The target is a HicB family antitoxin of a type II toxin-antitoxin system, from Desulfovibrionaceae.

Target sequence: MKFPVVICKSENTDYGAWLPDFPGCYPLSATLDGLLTEVQSAVEEWMEGQEPDKFPVPSSLDDVLKNEDAKGQTILLVDIDTSFLDTTTQRINITMPRYALNLIDKAAKKHGLTRSGFLVEAAKAYA

Starting antibody Fv, numbered sequentially along each chain: VH: QVQLVESGGGLVKPGGSLRLSCAASGFTFSSYSMTWIRQAPGQGLEWVSYISRDGDLKYYADSVKGRFTISRDNAKNSLFLQMNSLRVEDTAVYYCARTRYYRGPDVWGQGTTVTVSS VL: DIQMTQSPSSLSASVGDRVTITCRASQSIIEGLNWYQQKPGKAPKLLIYAASYLESGVPSRFSGSGSGTDFTLTISSLQPEDFATYYCQQFDFSGRYTFGQGTRLEIK

The two are predicted to dock like this:
């Protein structure tokens, strides 16, 4: 799903952006490529704690070009991966060393989580 | 439950050094930028430093630039503030905070007290 | 650097009153203004983000408004638990956070 992203960069600053469809969303990076990665993360953070049906509909580029705050700025259409909004549970089979499974179950119990819940949180932590 | 716990505060003489630590739990630490914010006795909030999720970007308030160094260890879910050449005006409660792009500092620790006195 | 100036510095009010606190930026900002509540001996708590969006779990009697340089936090009917110090905060695109000096709300 493509969203307009307004790039804010001067000679003396890092790359910043604001997203017209995501109020208060201000990703930063030292590089433009890094900024595009930060945009995805910032949108995911913006949605945290919100129902998937609250995900914004993209503004048109024409509407953003009329926005006085975007005048003189570079505007990119950035593809946002919406797969993180899919909360459907999928059954999977995995194999692992017994000691690793014991560590996972011990950690899950310590945090008051199920095995599956802990694996999801651990994957977020490592990513 | 999202939790941040600061440590390493104490009493130090002017010109001395301290290292503050912040232990994070209950969230994916490596996915969030982090900040240090301080509050002098009876005073308002003052932003001190910012670090991006991977540590590539670091920013400092002018009052601490060149003296303080922010760092993080994502493998240990830990944030640090190395404070050198401490001054009396650095006396404050120091908070670590998780930063969200749309919300700024949204989860705060309870703070650790730094006292710089002769 | 953007400076944030809050008004008033302190305010006395009664339970049930409508209270308005203002925050003025030294230059225009793009909806990047937050409001925080701090009670004595406690860490600040986020109330309002992006000028007007209510943080999850915050009572609906709190509201924010404004754009450009002038921003307002409103409490429509004060409750006993609302007596605290309130701070506005902005994030600039150079990675700096700036807080207002605070507004202390006291019981009358």
């Amino acid at each position: 799903m493509k969203f307009p992203v307004v790039i804010c960069k001067s000679e003396n600053t890092d790359y910043g952006a604001w997203l017209p469809d995501f109020p208060g969303c201000y990703p930063l990076s030292a590089t433009l490529d890094g900024l595009l990665t930060e945009v995805q993360s910032a949108v995911e953070e913006w949605m945290e704690g919100q129902e998937p049906d609250k995900f914004p509909v993209p503004s048109s580029l024409d509407d953003v070009l009329k926005n006085e705050d975007a005048k003189g700025q570079t505007i990119l259409l950035v593809d946002i991966d919406t797969s993180f909004l899919d909360t459907t549970t999928q059954r999977i089979n995995i194999t692992m060393p017994r000691y690793a499974l014991n560590l996972i179950d011990k950690a899950a119990k310590k945090h008051g989580l199920t095995r599956s819940g802990f694996l999801v949180e651990a994957a977020k932590a490592y990513a | 439950q999202v939790q941040l716990v600061e440590s390493g505060g104490g009493l130090v003489k002017p010109g001395g050094s301290l290292r503050l630590s912040c232990a994070a739990s209950g969230f994916t630490f490596s996915s969030y930028s982090m900040t240090w914010i301080r509050q002098a006795p009876g005073q308002g909030l003052e932003w001190v430093s910012y670090i991006s999720r991977d540590g590539d970007l670091k920013y400092y308030a002018d009052s601490v630039k060149g003296r303080f160094t922010i760092s993080r260890d994502n493998a240990k879910n830990s944030l640090f503030l190395q404070m050198n050449s401490l001054r009396v005006e650095d006396t404050a409660v120091y908070y670590c905070a998780r930063t969200r792009y749309y919300r700024g500092p949204d989860v705060w620790g309870q703070g650790t007290t730094v006292t710089v006195s002769s | 650097d953007i400076q944030m100036t809050q008004s008033p510095s302190s305010l006395s009010a009664s339970v049930g009153d409508r209270v308005t606190i203002t925050c003025r930026a030294s230059q225009s900002i793009i909806e990047g203004l937050n409001w925080y509540q701090q009670k004595p001996g406690k860490a600040p708590k986020l109330l309002i983000y992006a000028a007007s969006y209510l943080e999850s779990g915050v009572p609906s009697r709190f509201s924010g408004s404004g754009s450009g340089t002038d921003f307002t936090l409103t409490i429509s009917s004060l409750q006993p638990e609302d007596f605290a110090t309130y701070y506005c905060q902005q994030f600039d695109f150079s990675g700096r956070y700036t807080f207002g000096q605070g507004t202390r709300l006291e019981i009358k």

Every structure and outcome here is a computational prediction, untested by experiment.

## VH Tyr50 and Arg53

We change VH Tyr50 to Arg and VH Arg53 to Ile, and the predicted loss is large. In CDR-H2, Tyr50 only grazes the target's Leu28, but Arg53 makes a salt bridge with its Glu38 and a hydrogen bond with its Ser41. Isoleucine can do neither. That is a plausible cause, though the substitutions come together and the variant cannot be placed reliably. We keep the starting antibody as the working design.

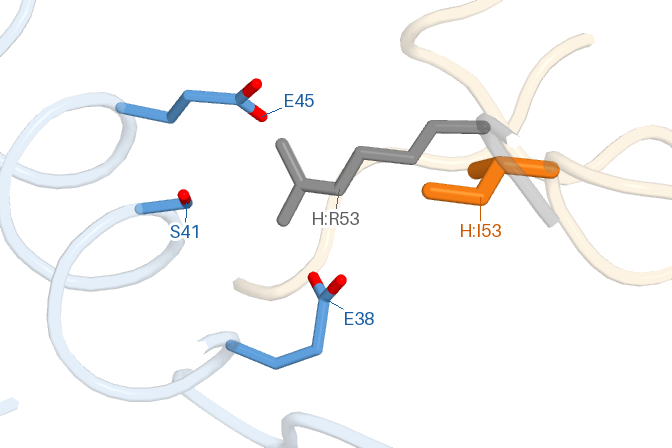
VH Arg53 to Ile near the target's Glu38, Ser41 and Glu45, with the old side chain gray, the new one orange and target residues blue. Throughout, dashed lines are the polar contacts of just the one model drawn; the text goes by what most predictions agree on, which may be fewer bonds.

## VH Asp56

With VH Asp56 to Ala, predicted affinity is essentially unchanged. Neither side chain holds a lasting contact with the target from this CDR-H2 position, so the charge seems to matter little. Asp56 stays.

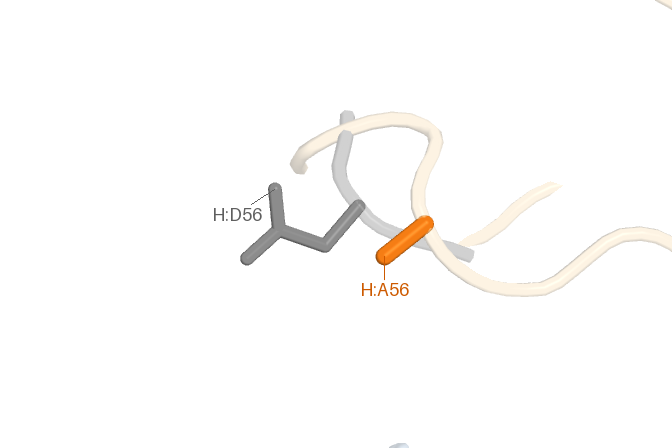
VH Asp56 to Ala, with no target residue close enough to draw.

## VL Ile30 and Tyr53

VL Ile30 to Lys with VL Tyr53 to Met comes out level in the prediction. In CDR-L1, Lys30 still lies against the target's Trp18 and Asp69 and adds a salt bridge to the latter, while the backbone hydrogen bond to target Tyr26 shifts to VL Ile29. In CDR-L2, Met53 gives up the tyrosine's contact with target Pro23, as does nearby VL Ala50. Gains and losses may cancel, and we keep neither substitution.

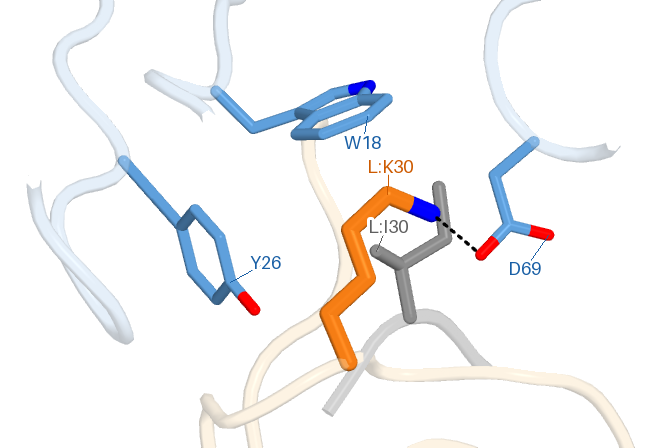
VL Ile30 to Lys beside the target's Trp18, Tyr26 and Asp69.

## VH Thr28 and Arg100

When we change VH Thr28 to Glu and VH Arg100 to His, the modelled interaction gets weaker. Thr28, in CDR-H1, rests against the target's Ala125 and hydrogen-bonds to its backbone, while glutamate finds no steady partner. Arg100, in CDR-H3, forms a salt bridge with target Glu48, whereas the shorter, mostly neutral histidine only brushes target Glu45. Either loss could be responsible, and both substitutions are dropped.

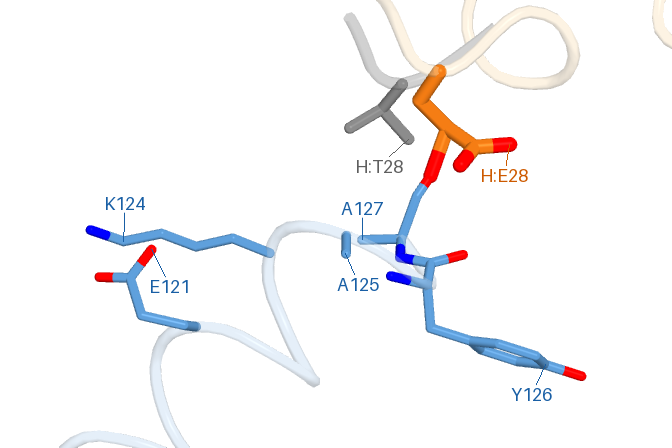
VH Thr28 to Glu near the target's Glu121, Lys124, Ala125, Tyr126 and Ala127.

## VH Ser30 and Leu57

VH Ser30 to Asn with VH Leu57 to Phe falls far behind in the prediction. Ser30, in CDR-H1, has no stable contact, but Leu57, in CDR-H2, nestles against the target's Asp14, Leu28, Ser29 and Ala30. A rigid ring may not fit there, although without a trustworthy model of the variant this remains a guess. The working design stands.

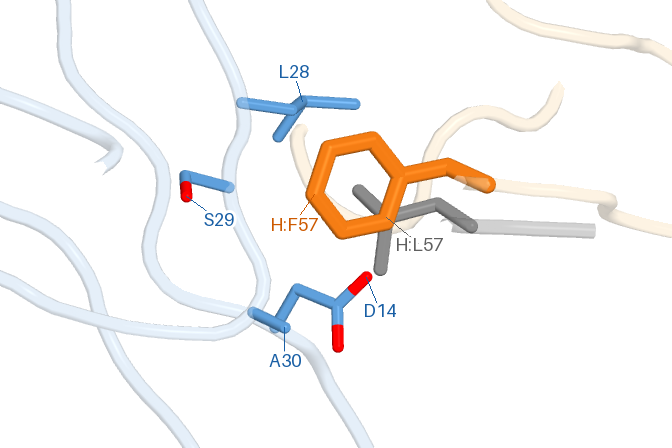
VH Leu57 to Phe among the target's Asp14, Leu28, Ser29 and Ala30.

## VH Ser31 and Tyr59

Next come VH Ser31 to Glu and VH Tyr59 to Asn, and predicted affinity decreases. Ser31 sits just within reach of the target's Glu45, which could repel a new glutamate. Tyr59 hydrogen-bonds to target Asp14, which asparagine may be too short to reach. The variant's placement is uncertain, so both explanations are tentative. We discard the pair.

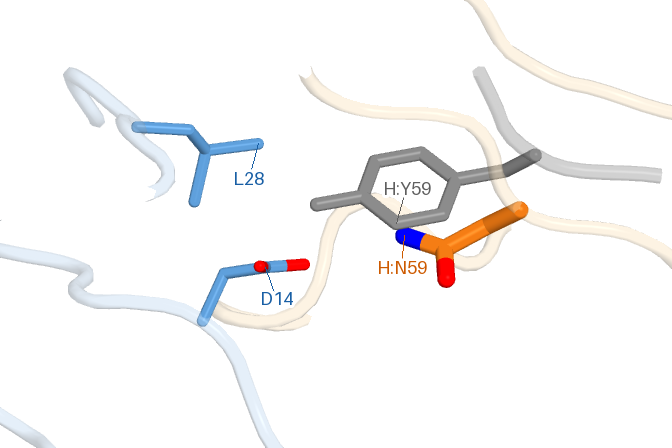
VH Tyr59 to Asn near the target's Asp14 and Leu28.

## VL Tyr53

VL Tyr53 to Phe is computed to be neutral. Both rings lie against the target's Pro23, suggesting that the contact depends on the ring and has little need of the hydroxyl. We stay with tyrosine.

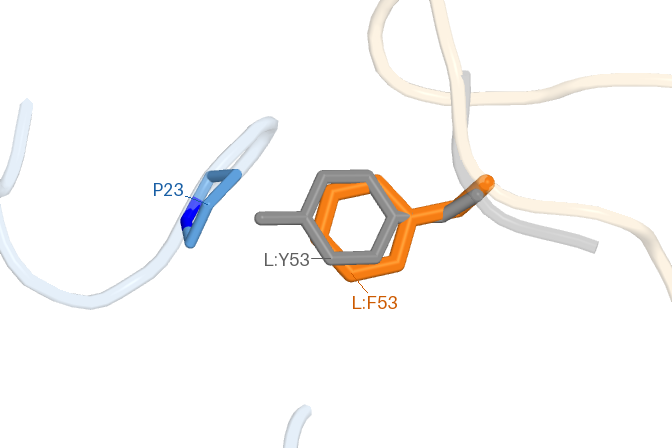
VL Tyr53 to Phe beside the target's Pro23.

## VH Arg53 and Tyr102

Changing VH Arg53 to Phe and VH Tyr102 to His gives a predicted loss. Phenylalanine cannot replace the arginine's bonds to the target's Glu38 and Ser41. Tyr102, in CDR-H3, leans on target Glu45 and Trp46 and hydrogen-bonds to the backbone of target Gly24 and Glu45. We cannot see what histidine preserves, because the variant has no dependable pose. Neither substitution is kept.

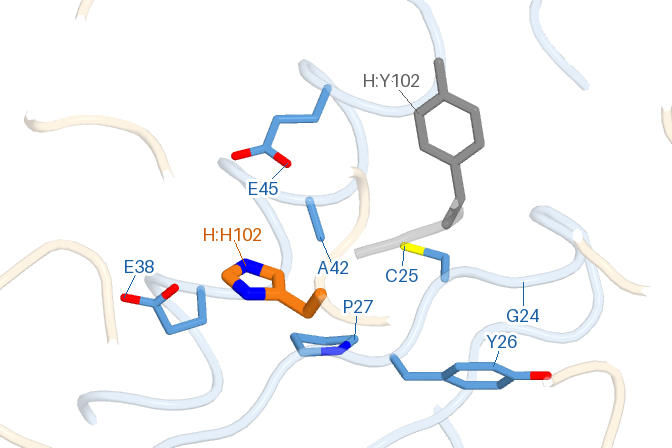
VH Tyr102 to His, with the variant laid onto the earlier design's pose, near the target's Gly24, Cys25, Tyr26, Pro27, Glu38, Ala42 and Glu45.

## VL Phe93 and Gly95

VL Phe93 to Ile with VL Gly95 to Thr is computed to be unfavorable. In CDR-L3, Phe93 meets the rings of the target's Trp18 and Tyr26. Isoleucine keeps Tyr26 but trades Trp18 for target Cys8 and Gly16. Thr95 presses against target Leu28, which glycine only skims. The cost may lie in lost aromatic packing or in replacing a flexible glycine, and we keep the original residues.

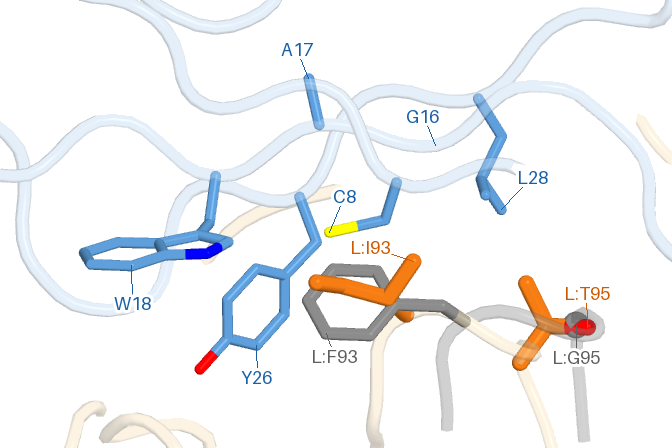
VL Phe93 to Ile and VL Gly95 to Thr near the target's Cys8, Gly16, Trp18, Tyr26 and Leu28.

## VH Tyr102 and VL Gly32

With VH Tyr102 to Thr and VL Gly32 to Asn, the modelled interaction gets stronger. The compact threonine gives up the tyrosine's hydrogen bonds but tucks against the target's Gly24, Cys25 and Trp46. Asn32, in CDR-L1, lies against target Tyr26, while the backbone hydrogen bonds from VL positions 30 and 32 to that residue disappear.

Elsewhere, VH Arg103 gains a hydrogen bond to the backbone of target Glu48, and VL Ser28 gains one to target Asp69. The loops may be settling into a better fit, though we cannot divide the credit. Both substitutions enter the working design.

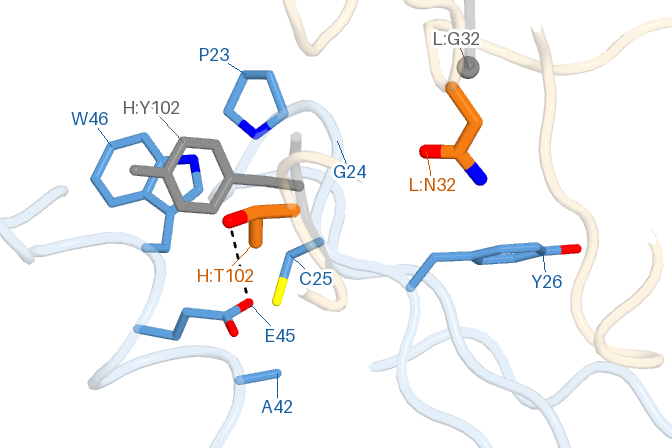
VH Tyr102 to Thr and VL Gly32 to Asn near the target's Pro23, Gly24, Cys25, Tyr26, Glu45 and Trp46.

## VL Phe91

We change VL Phe91 to Arg, and predicted affinity increases. In the working design, this CDR-L3 phenylalanine makes only glancing contact with the target's Gly24 and Tyr26. Arginine lies along Tyr26 and hydrogen-bonds to its backbone, which a phenyl ring cannot do. That probably outweighs the lost contact between VL Glu31 and target Pro23. We carry Arg91 forward.

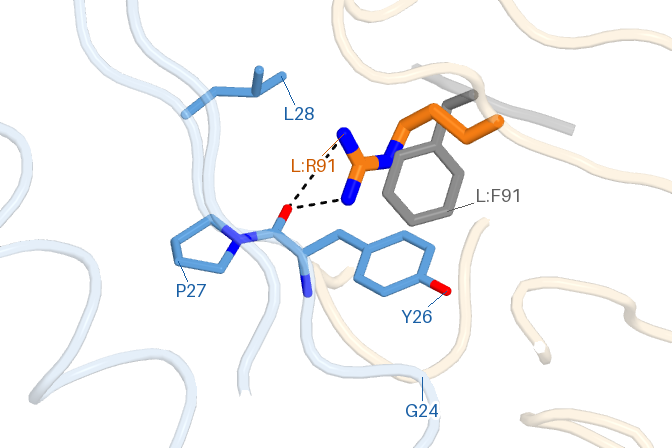
VL Phe91 to Arg beside the target's Gly24, Tyr26, Pro27 and Leu28.

## VL Gly95

VL Gly95 to Trp comes out behind in the prediction. Tryptophan reaches the target's Gly16 and Leu28, where glycine scarcely makes contact, so the contacts alone do not explain the loss. As with threonine earlier, a side chain may crowd the site or strain the loop. Gly95 stays.

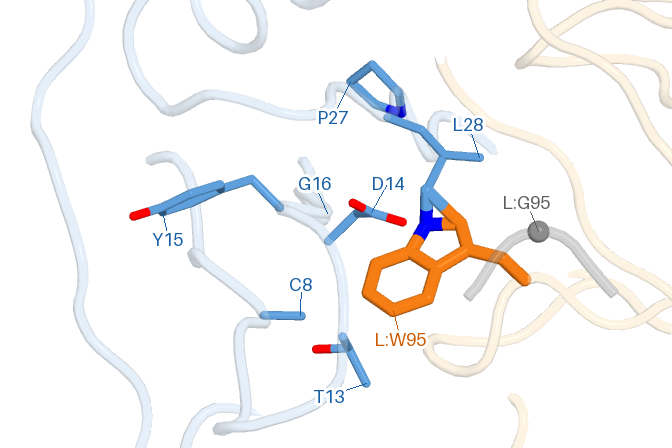
VL Gly95 to Trp near the target's Asp14, Tyr15, Gly16, Pro27 and Leu28.

## VH Thr102 and VL Glu31

VH Thr102 to Val with VL Glu31 to Asp brings a predicted gain. Threonine has by now formed side-chain and backbone hydrogen bonds to the target's Glu45. Valine, similar in shape but nonpolar, keeps the backbone bond and fits against target Gly24, Cys25, Glu45 and Trp46.

In CDR-L1, Asp31 keeps the glutamate's backbone bond to target Tyr26. Its shorter side chain adds hydrogen bonds to Tyr26 and the Gly24 backbone, and it touches target Pro23. VH Arg100 also gains a salt bridge to Glu45, VH Arg103 a backbone bond to the same residue, and VH Tyr101 a contact with target Leu28. Either substitution could drive the gain, and both join the working design.

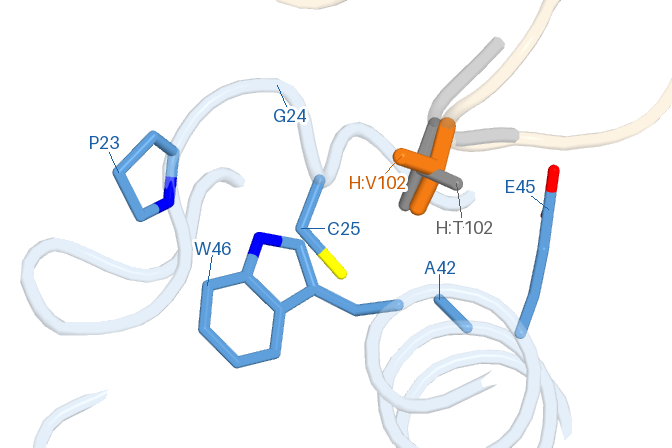
VH Thr102 to Val among the target's Pro23, Gly24, Cys25, Ala42, Glu45 and Trp46.

## VL Asn32

VL Asn32 to Asp leaves the modelled interaction about as strong as before. The similarly shaped side chains both rest against the target's Tyr26, so shape may count for more than charge here. VL Arg91 loses a contact with target Leu28 at no evident cost. We retain asparagine.

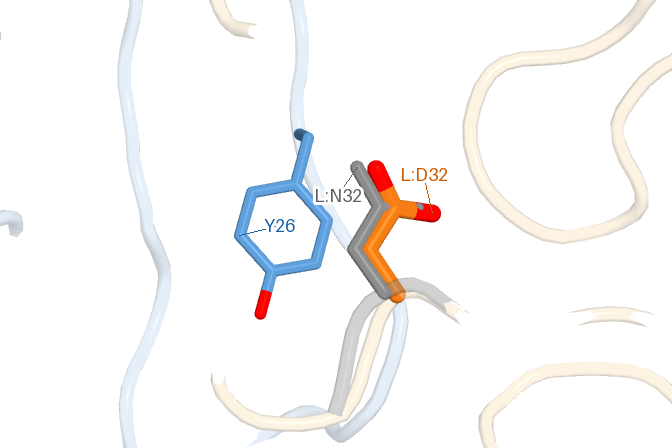
VL Asn32 to Asp beside the target's Tyr26.

## VH Asp56

With VH Asp56 to Arg, predicted affinity holds steady. Aspartate now just skirts the target's Ala30, and arginine makes no persistent contact. Like alanine earlier, it suggests that this position contributes little. The working design is unchanged.

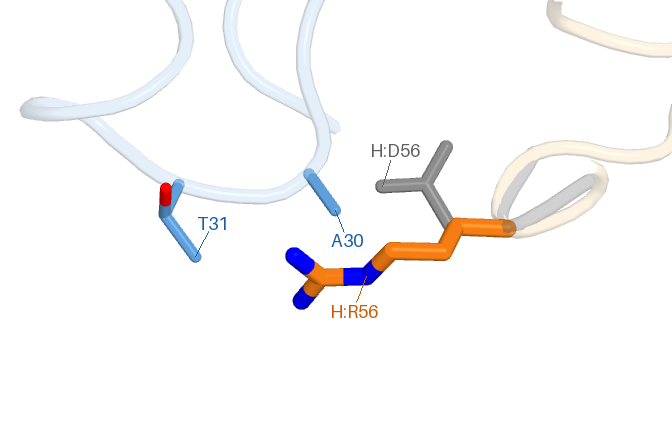
VH Asp56 to Arg near the target's Ala30 and Thr31, with the old binder laid onto the new pose.

## What the target wants

The best design carries VH Tyr102 to Val, VL Glu31 to Asp, VL Gly32 to Asn and VL Phe91 to Arg. It comes out far ahead of the starting antibody in the prediction, and its interface is modelled with confidence.

Final sequence: VH: QVQLVESGGGLVKPGGSLRLSCAASGFTFSSYSMTWIRQAPGQGLEWVSYISRDGDLKYYADSVKGRFTISRDNAKNSLFLQMNSLRVEDTAVYYCARTRYVRGPDVWGQGTTVTVSS VL: DIQMTQSPSSLSASVGDRVTITCRASQSIIDNLNWYQQKPGKAPKLLIYAASYLESGVPSRFSGSGSGTDFTLTISSLQPEDFATYYCQQRDFSGRYTFGQGTRLEIK

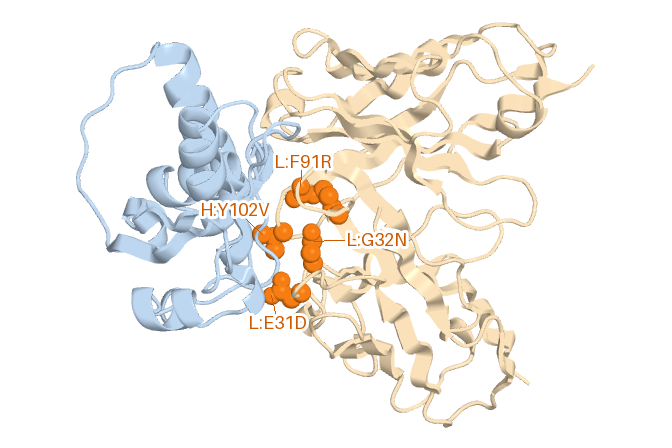
The whole final complex, with the target pale blue, the binder pale orange and side chains that differ from the start as orange spheres.

The predictions favor a close fit around the target's loop from Pro23 to Leu28. That means a compact, branched side chain at VH 102, short polar ones at VL 31 and 32, and an arginine at VL 91 that reaches the loop's backbone. The rings of VH Tyr101, VL Tyr53 and VL Phe93 cover the loop, with VL Phe93 and Ile30 extending onto target Trp18.

Along the target's acidic stretch, they favor positive charge: VH Arg53 for Glu38, VH Arg100 for Glu45 and Glu48, and VH Arg103 for Glu48. Near target Asp14, they favor keeping VH Leu57 and the hydrogen bond from VH Tyr59. The evidence for these residues comes from modelled contacts and paired substitutions, so their individual worth is less certain.

The predictions argue against bulk at VL 95 and, more tentatively, against removing those arginines or enlarging VH Leu57. They show little to gain at VH 56, and a new contact alone is no promise of stronger predicted binding.